# Side-chain changes in a minibinder for a DUF1127 protein

The target, a DUF1127 domain-containing protein from Roseobacteraceae: MTAITHTRPHFLHGTFAALAGVRARFAENRRRNAAYNKTFNELSAMTSRDLADIGLNRFDIPRIAAEAADMK

The starting binder, a minibinder of 79 residues: HEEEEEEAEEAEEEEEGGEGGRERRRRRKIRIIRMKIMINTLQIRRILASPLPPGEKLALLARIISSMKENVALLLALQ

Co-folded model of the target and the binder:
Amino acid sequence: MTAITHTRPHFLHGTFAALAGVRARFAENRRRNAAYNKTFNELSAMTSRDLADIGLNRFDIPRIAAEAADMK
Amino acid sequence: HEEEEEEAEEAEEEEEGGEGGRERRRRRKIRIIRMKIMINTLQIRRILASPLPPGEKLALLARIISSMKENVALLLALQ
């Protein structure tokens, strides 16, 4: 009965896991930046009446865009 | 016979004015309403995460959910 030796390539496993983590963080940061800019631009294009209808004024736009960027 | 392509191109150009304008206005309305729904969603998350007493949270949530229902109904009517 030969034991299945999952010789984890431990010297490579840590490296690949670290690279995957870095790439995932870059992808998430790009998504967040894109979401921020999209929300900021769309809110800035709305009229003051439209903003007031949803309970916002123009000074809220940067905060709301940042919150939208944190949505998943 | 070489003139057939030119006639087809001219016919396509004349259709853009009316339908293109209505579609652009409809898509703009849809974008605005979707943005309102997204904002209401953010407000709900902010209220739930706040240190407010539960009774105040429920009162604020009820108002925002009512607004969201109206906006969702408008969105569905436009699609």

The site on the target comprises T39, E42, L43, D50, D53, I54, R63, I64, E67, A68 and M71 in helices, and M46 and L56 in loops. The binder meets it mainly with helix 1. All structures and binding effects here are computed, not measured. Each variant is made from the current lead, the best design so far, and compared with it.

## 1. E2->D

Briefly: what does E2->D do to binding?

Result: No effect is predicted. The binder's E2, early in helix 1, has no lasting contact with the target, and neither does the shorter, equally acidic aspartate. The starting design remains the lead.

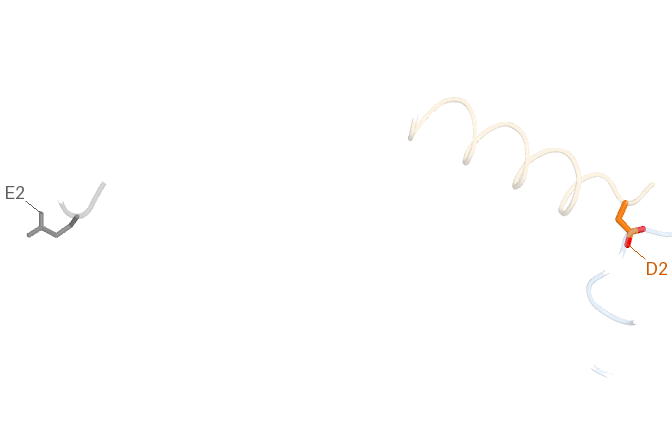
E2->D, with the old binder laid onto the new pose and no target residue near enough to draw; close-ups show old side chains in gray, new ones in orange and target residues in blue. In every panel, a dashed line is a polar contact in that particular model; the text follows the consensus of the predictions, so the two can differ.

## 2. M38->A

Does M38->A make this a weaker binder?

Result: Yes, far weaker by prediction. The binder's M38, in helix 1, rests against target A68 and M71. With alanine there, no reliable bound arrangement emerges. A lone methyl group probably leaves this nonpolar patch uncovered. The change is dropped.

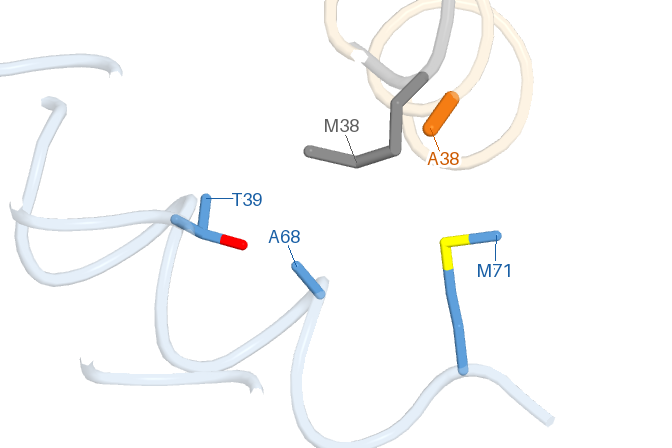
M38->A laid onto the earlier design's pose, with target T39, A68 and M71.

## 3. R46->N

Is the R46->N variant an improvement over the current lead?

Result: No, it is predicted to be on par. The binder's R46, in helix 1, lies near the like charge of target R63. Neutral asparagine removes that pairing and hydrogen-bonds to target E67. This sounds favorable but brings no net gain, so R46 stays.

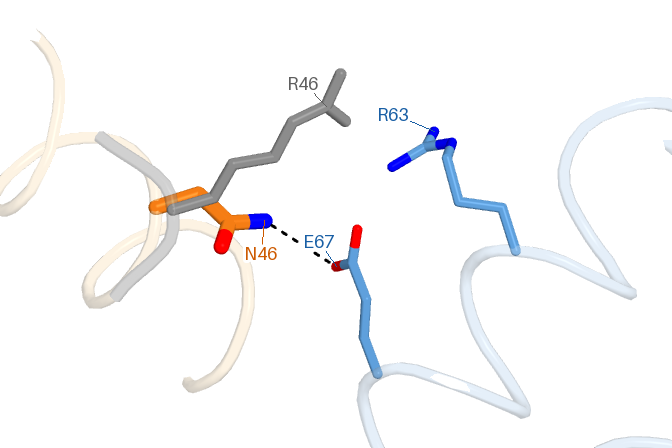
R46->N, with target R63 and E67.

## 4. R28->L

Is R28->L worth making?

Result: Probably not; binding is predicted to fall. The binder's R28, in helix 1, only grazes target A45, yet with leucine the binding position becomes uncertain. So slight a contact does not explain the loss. R28 stays.

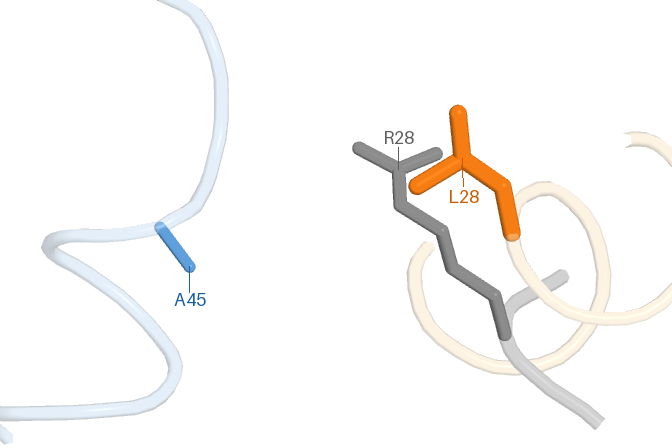
R28->L, with target A45.

## 5. M35->I

Briefly: how does M35->I affect binding?

Result: It is predicted to impair it. The binder's M35, in helix 1, lies across target T39, E42, L43 and M46. Isoleucine keeps E42 and M46 but loses T39 and L43. Though also hydrophobic, it is shorter and branches near the backbone, so it probably lacks methionine's flexible reach. M35 stays.

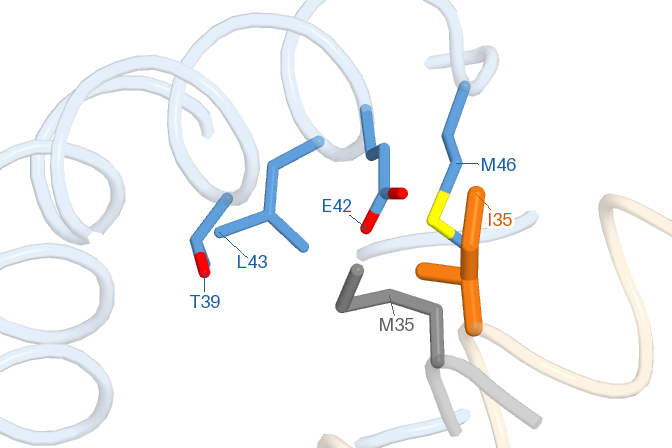
M35->I, with target T39, E42, L43 and M46.

## 6. M38->F

Does M38->F weaken binding?

Result: No, it is predicted to strengthen it. Phenylalanine meets the same target residues as methionine, A68 and M71, while the binder's I39 loses touch with target L56. The contacts alone do not explain the gain, but a broad, rigid ring may cover the patch more fully, consistent with the loss seen for alanine. This variant becomes the lead.

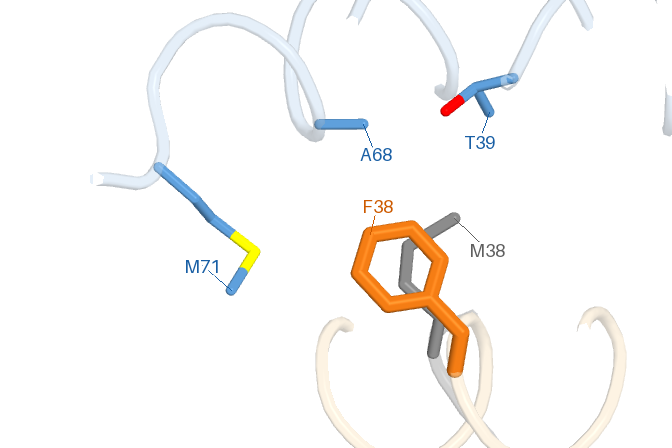
M38->F, with target T39, A68 and M71.

## 7. M35->D

Is the M35->D variant an improvement over the current lead?

Result: No, it is a large predicted step backward. In the lead, the binder's M35 contacts target T39, E42 and L43; with aspartate, the complex has no dependable model. A short, charged group probably covers this surface poorly and may be repelled by target E42. M35 stays.

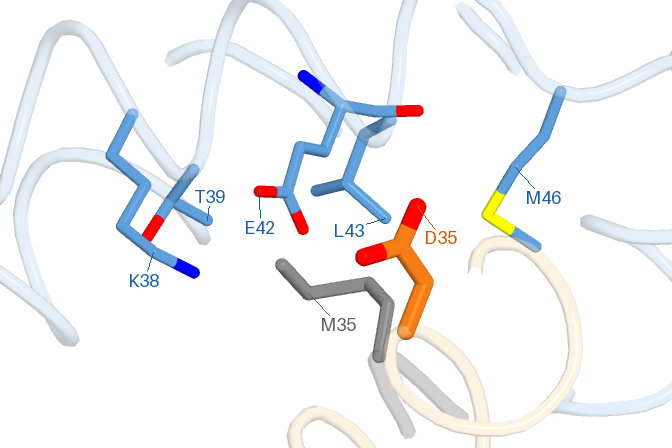
M35->D laid onto the earlier design's pose, with target K38, T39, E42, L43 and M46.

## 8. E6->W and I32->A

Are E6->W and I32->A worth making together?

Result: Probably not; weaker binding is expected. Both lie in helix 1. Binder position 6 makes no sustained target contact with either side chain. The binder's I32 leans on target M46, whereas alanine only brushes M46 and D50. Lost hydrophobic contact is a plausible cause, but the changes are not tested separately. Neither is kept.

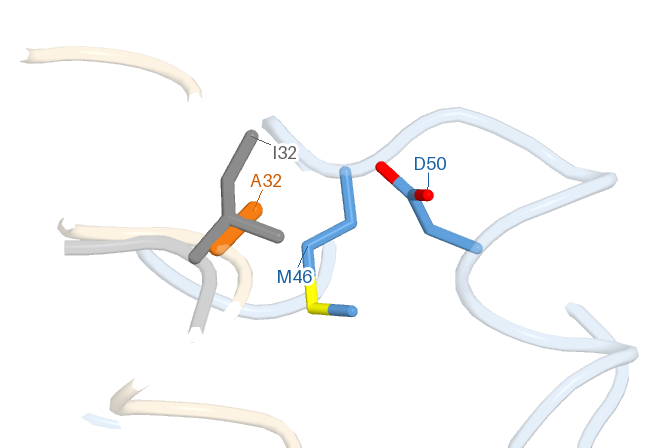
I32->A, with target M46 and D50.

## 9. L76->A

Briefly: what does L76->A do to binding?

Result: No effect is predicted. Neither leucine nor alanine at this position in the binder's helix 2 engages the target consistently. The binder's F38 picks up a contact with target K72, without apparent benefit. The lead is unchanged.

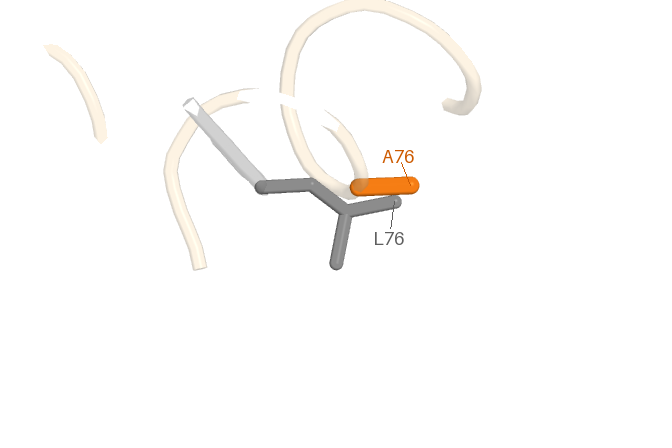
L76->A, with no target residue near enough to draw.

## 10. L42->F

Does L42->F make this a weaker binder?

Result: Yes, much weaker in the model. The binder's L42, in helix 1, sits against target A68 and M71. Phenylalanine keeps M71 but trades A68 for I64 and E67. The ring seems too bulky for leucine's place, so what suits position 38 does not transfer one helical turn along. L42 stays.

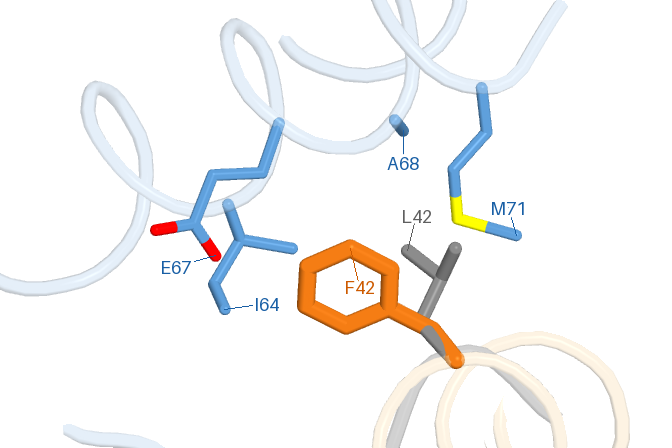
L42->F, with target I64, E67, A68 and M71.

## 11. N40->Q

Is the N40->Q variant an improvement over the current lead?

Result: Yes, a predicted improvement. The binder's N40, in helix 1, hardly reaches target I54. Glutamine keeps the amide but adds a methylene group and settles against I54, while the binder's I39 gains contact with target I64. The extra length probably makes for a closer fit. This variant, carrying F38 and Q40, becomes the lead.

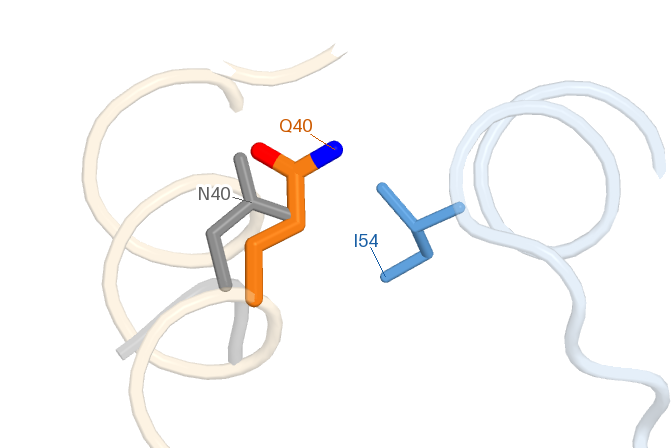
N40->Q, with target I54.

## 12. L42->R

Is L42->R worth making?

Result: Probably not; binding is predicted to fall sharply. The binder's L42 covers target A68 and M71, and with arginine no convincing complex is found. A long, charged side chain likely suits this nonpolar spot poorly and, like phenylalanine, may not fit. L42 stays.

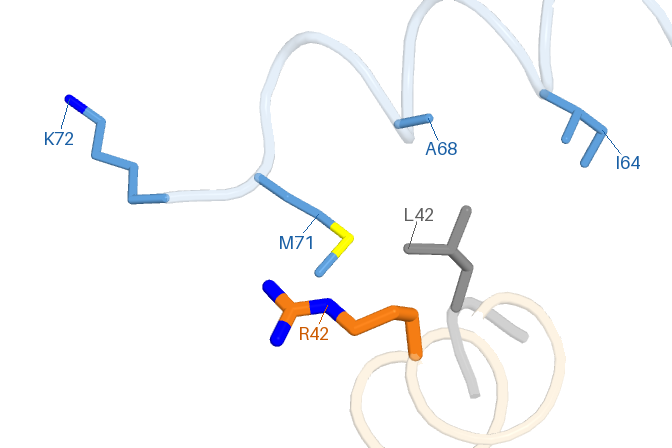
L42->R laid onto the earlier design's pose, with target I64, A68, M71 and K72.

## 13. I39->W and R46->D

Briefly: how do I39->W and R46->D together affect binding?

Result: They are predicted to impair it severely. The binder's I39, in helix 1, nestles among target L43, I54 and I64. Its R46, still near target R63, forms a salt bridge with target E67 in the lead. The variant has no well-defined placement. Tryptophan may crowd the hydrophobic cluster and aspartate may repel E67, but their effects cannot be separated. Both are dropped.

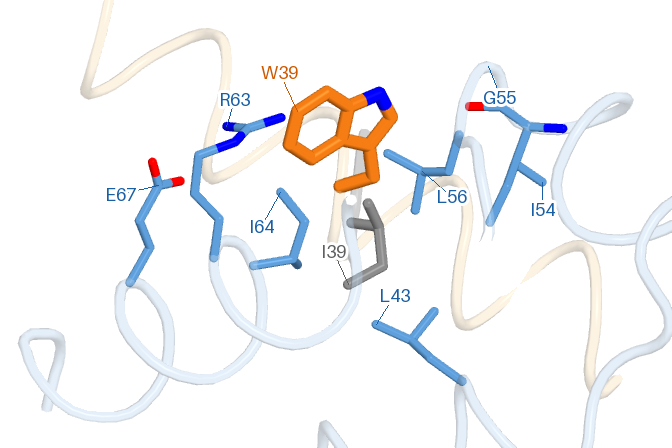
I39->W, with target residues including L43, I54, L56 and I64.

## 14. K36->V and L42->I

Do K36->V and L42->I together weaken binding?

Result: Yes, greatly, according to the prediction. The binder's K36, in helix 1, runs along target M46, D50 and I54 and forms salt bridges with D50 and D53, while its L42 meets target A68 and M71. The variant cannot be placed with confidence. Valine lacks lysine's reach and charge, and isoleucine branches differently from leucine; either or both could be responsible. Neither is kept.

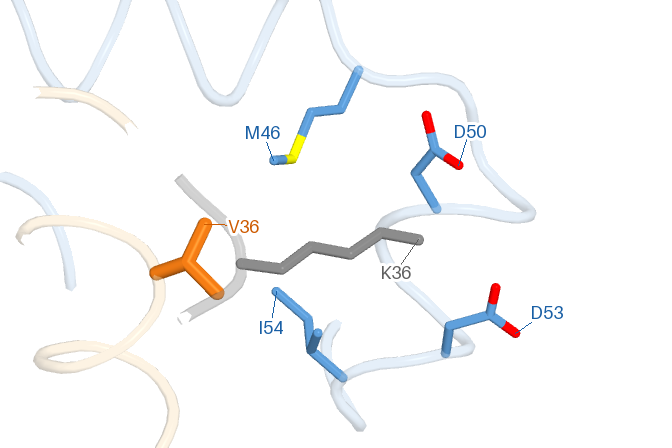
K36->V, with target M46, D50, D53 and I54.

## 15. A11->E and F38->A

Is the variant with A11->E and F38->A an improvement over the current lead?

Result: No, it is predicted to be far worse. The binder's A11, in helix 1, has no regular target partner, whereas its F38 covers target A68 and M71. No trustworthy binding mode remains. Alanine at 38 causes a similar loss alone in variant 2, making it the likelier cause. The lead is unchanged.

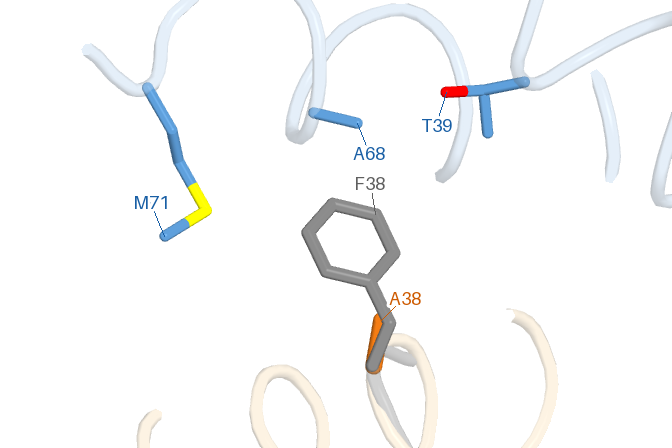
F38->A, with target T39, A68 and M71.

## 16. E2->Q

Is E2->Q worth making?

Result: Not for binding; no change is expected. Glutamine removes the charge at binder position 2 and, like glutamate, makes no lasting target contact. Together with variant 1, this suggests the position matters little to the interface. E2 stays.

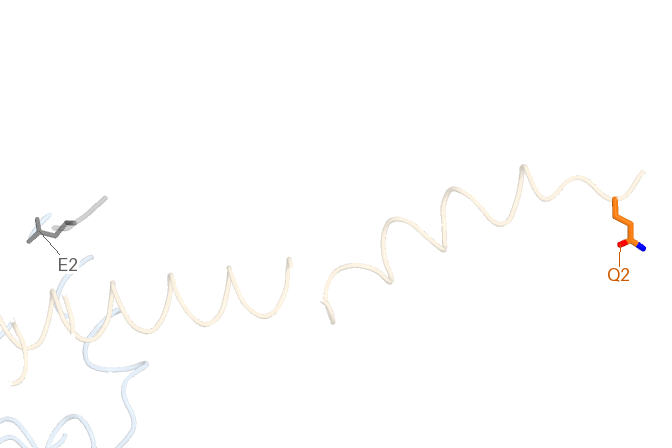
E2->Q, with the old binder laid onto the new pose and no target residue near enough to draw.

## 17. K36->Q and R46->K

Briefly: what do K36->Q and R46->K together do to binding?

Result: They are predicted to impair it greatly. Glutamine at binder position 36 retains only target I54, losing M46 and the salt bridges to D50 and D53. Lysine at 46 behaves like arginine, bridging to target E67 near R63.

The binder also shifts. Its R28 forms a salt bridge with target D50, and its I32 touches that residue too. However, its I39 leaves target L43, its Q40 leaves target I54, and its Q43 loses a hydrogen bond to the I54 backbone. Losing the charge at 36 is a plausible trigger, though that change is not isolated. Both are dropped.

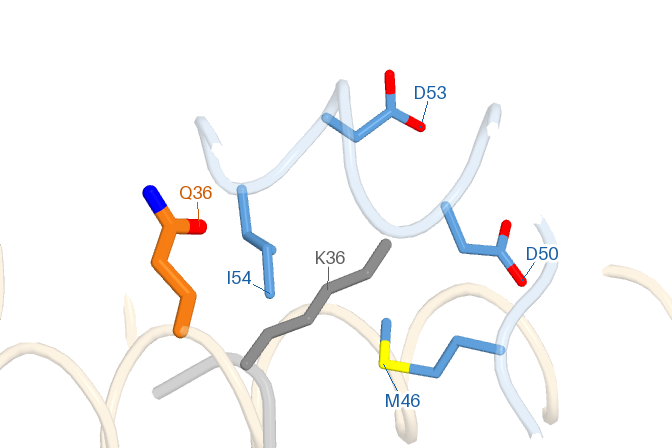
K36->Q, with target M46, D50, D53 and I54.

## 18. E3->D and N71->H

Do E3->D and N71->H together make this a weaker binder?

Result: No, a stronger one is predicted. Binder position 3, in helix 1, has no stable target contact before or after. In helix 2, the binder's N71 just skims target I54, whereas histidine hydrogen-bonds to target D53. A ring NH suits an acidic partner and could explain the gain, but neither change is tested alone. Both are kept.

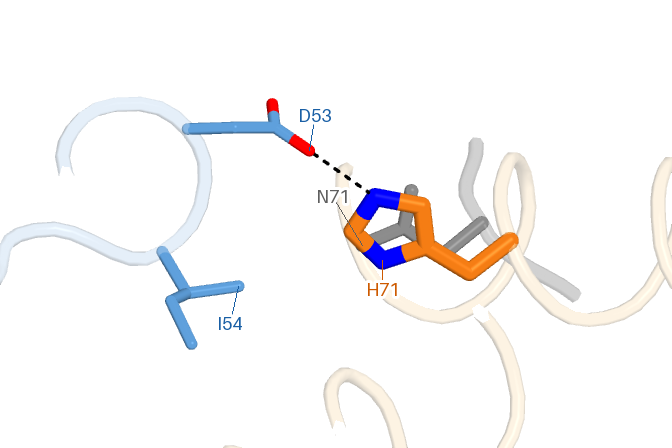
N71->H, with target D53 and I54.

## What this target wants from a binder

The best design overall is variant 18: HEDEEEEAEEAEEEEEGGEGGRERRRRRKIRIIRMKIFIQTLQIRRILASPLPPGEKLALLARIISSMKEHVALLLALQ

It carries E3->D, M38->F, N40->Q and N71->H. It is predicted to bind far better than the starting design, and its interface is modelled with confidence.

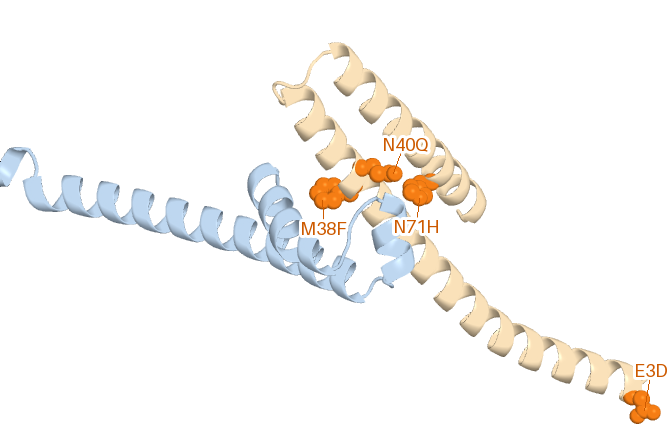
The final complex, with the target in pale blue, the binder in pale orange and side chains that differ from the start as orange spheres.

The predictions favor a hydrophobic face on the binder's helix 1, shaped position by position. Position 35 does best with flexible methionine against target E42 and L43, position 38 with phenylalanine against target A68, and position 42 with leucine against target A68 and M71. The binder's I39 sits among target L43, I54 and I64, though it is never changed alone.

Around this face, the favored design uses polar side chains with enough reach. The binder's K36 pairs with target D50 and D53, and its H71 hydrogen-bonds to D53, although the evidence for both comes from paired changes. Its Q40 lies against target I54, Q43 bonds to the I54 backbone, and R45 rests on target M71. Binder position 46 accepts arginine or asparagine facing target E67, and positions 2 and 76 tolerate the changes tried.

The predictions argue against alanine at binder position 38, isoleucine or aspartate at 35, phenylalanine or arginine at 42, and leucine at 28. Less certainly, they discourage shrinking I32, enlarging I39, making position 46 acidic or removing the positive charge at 36.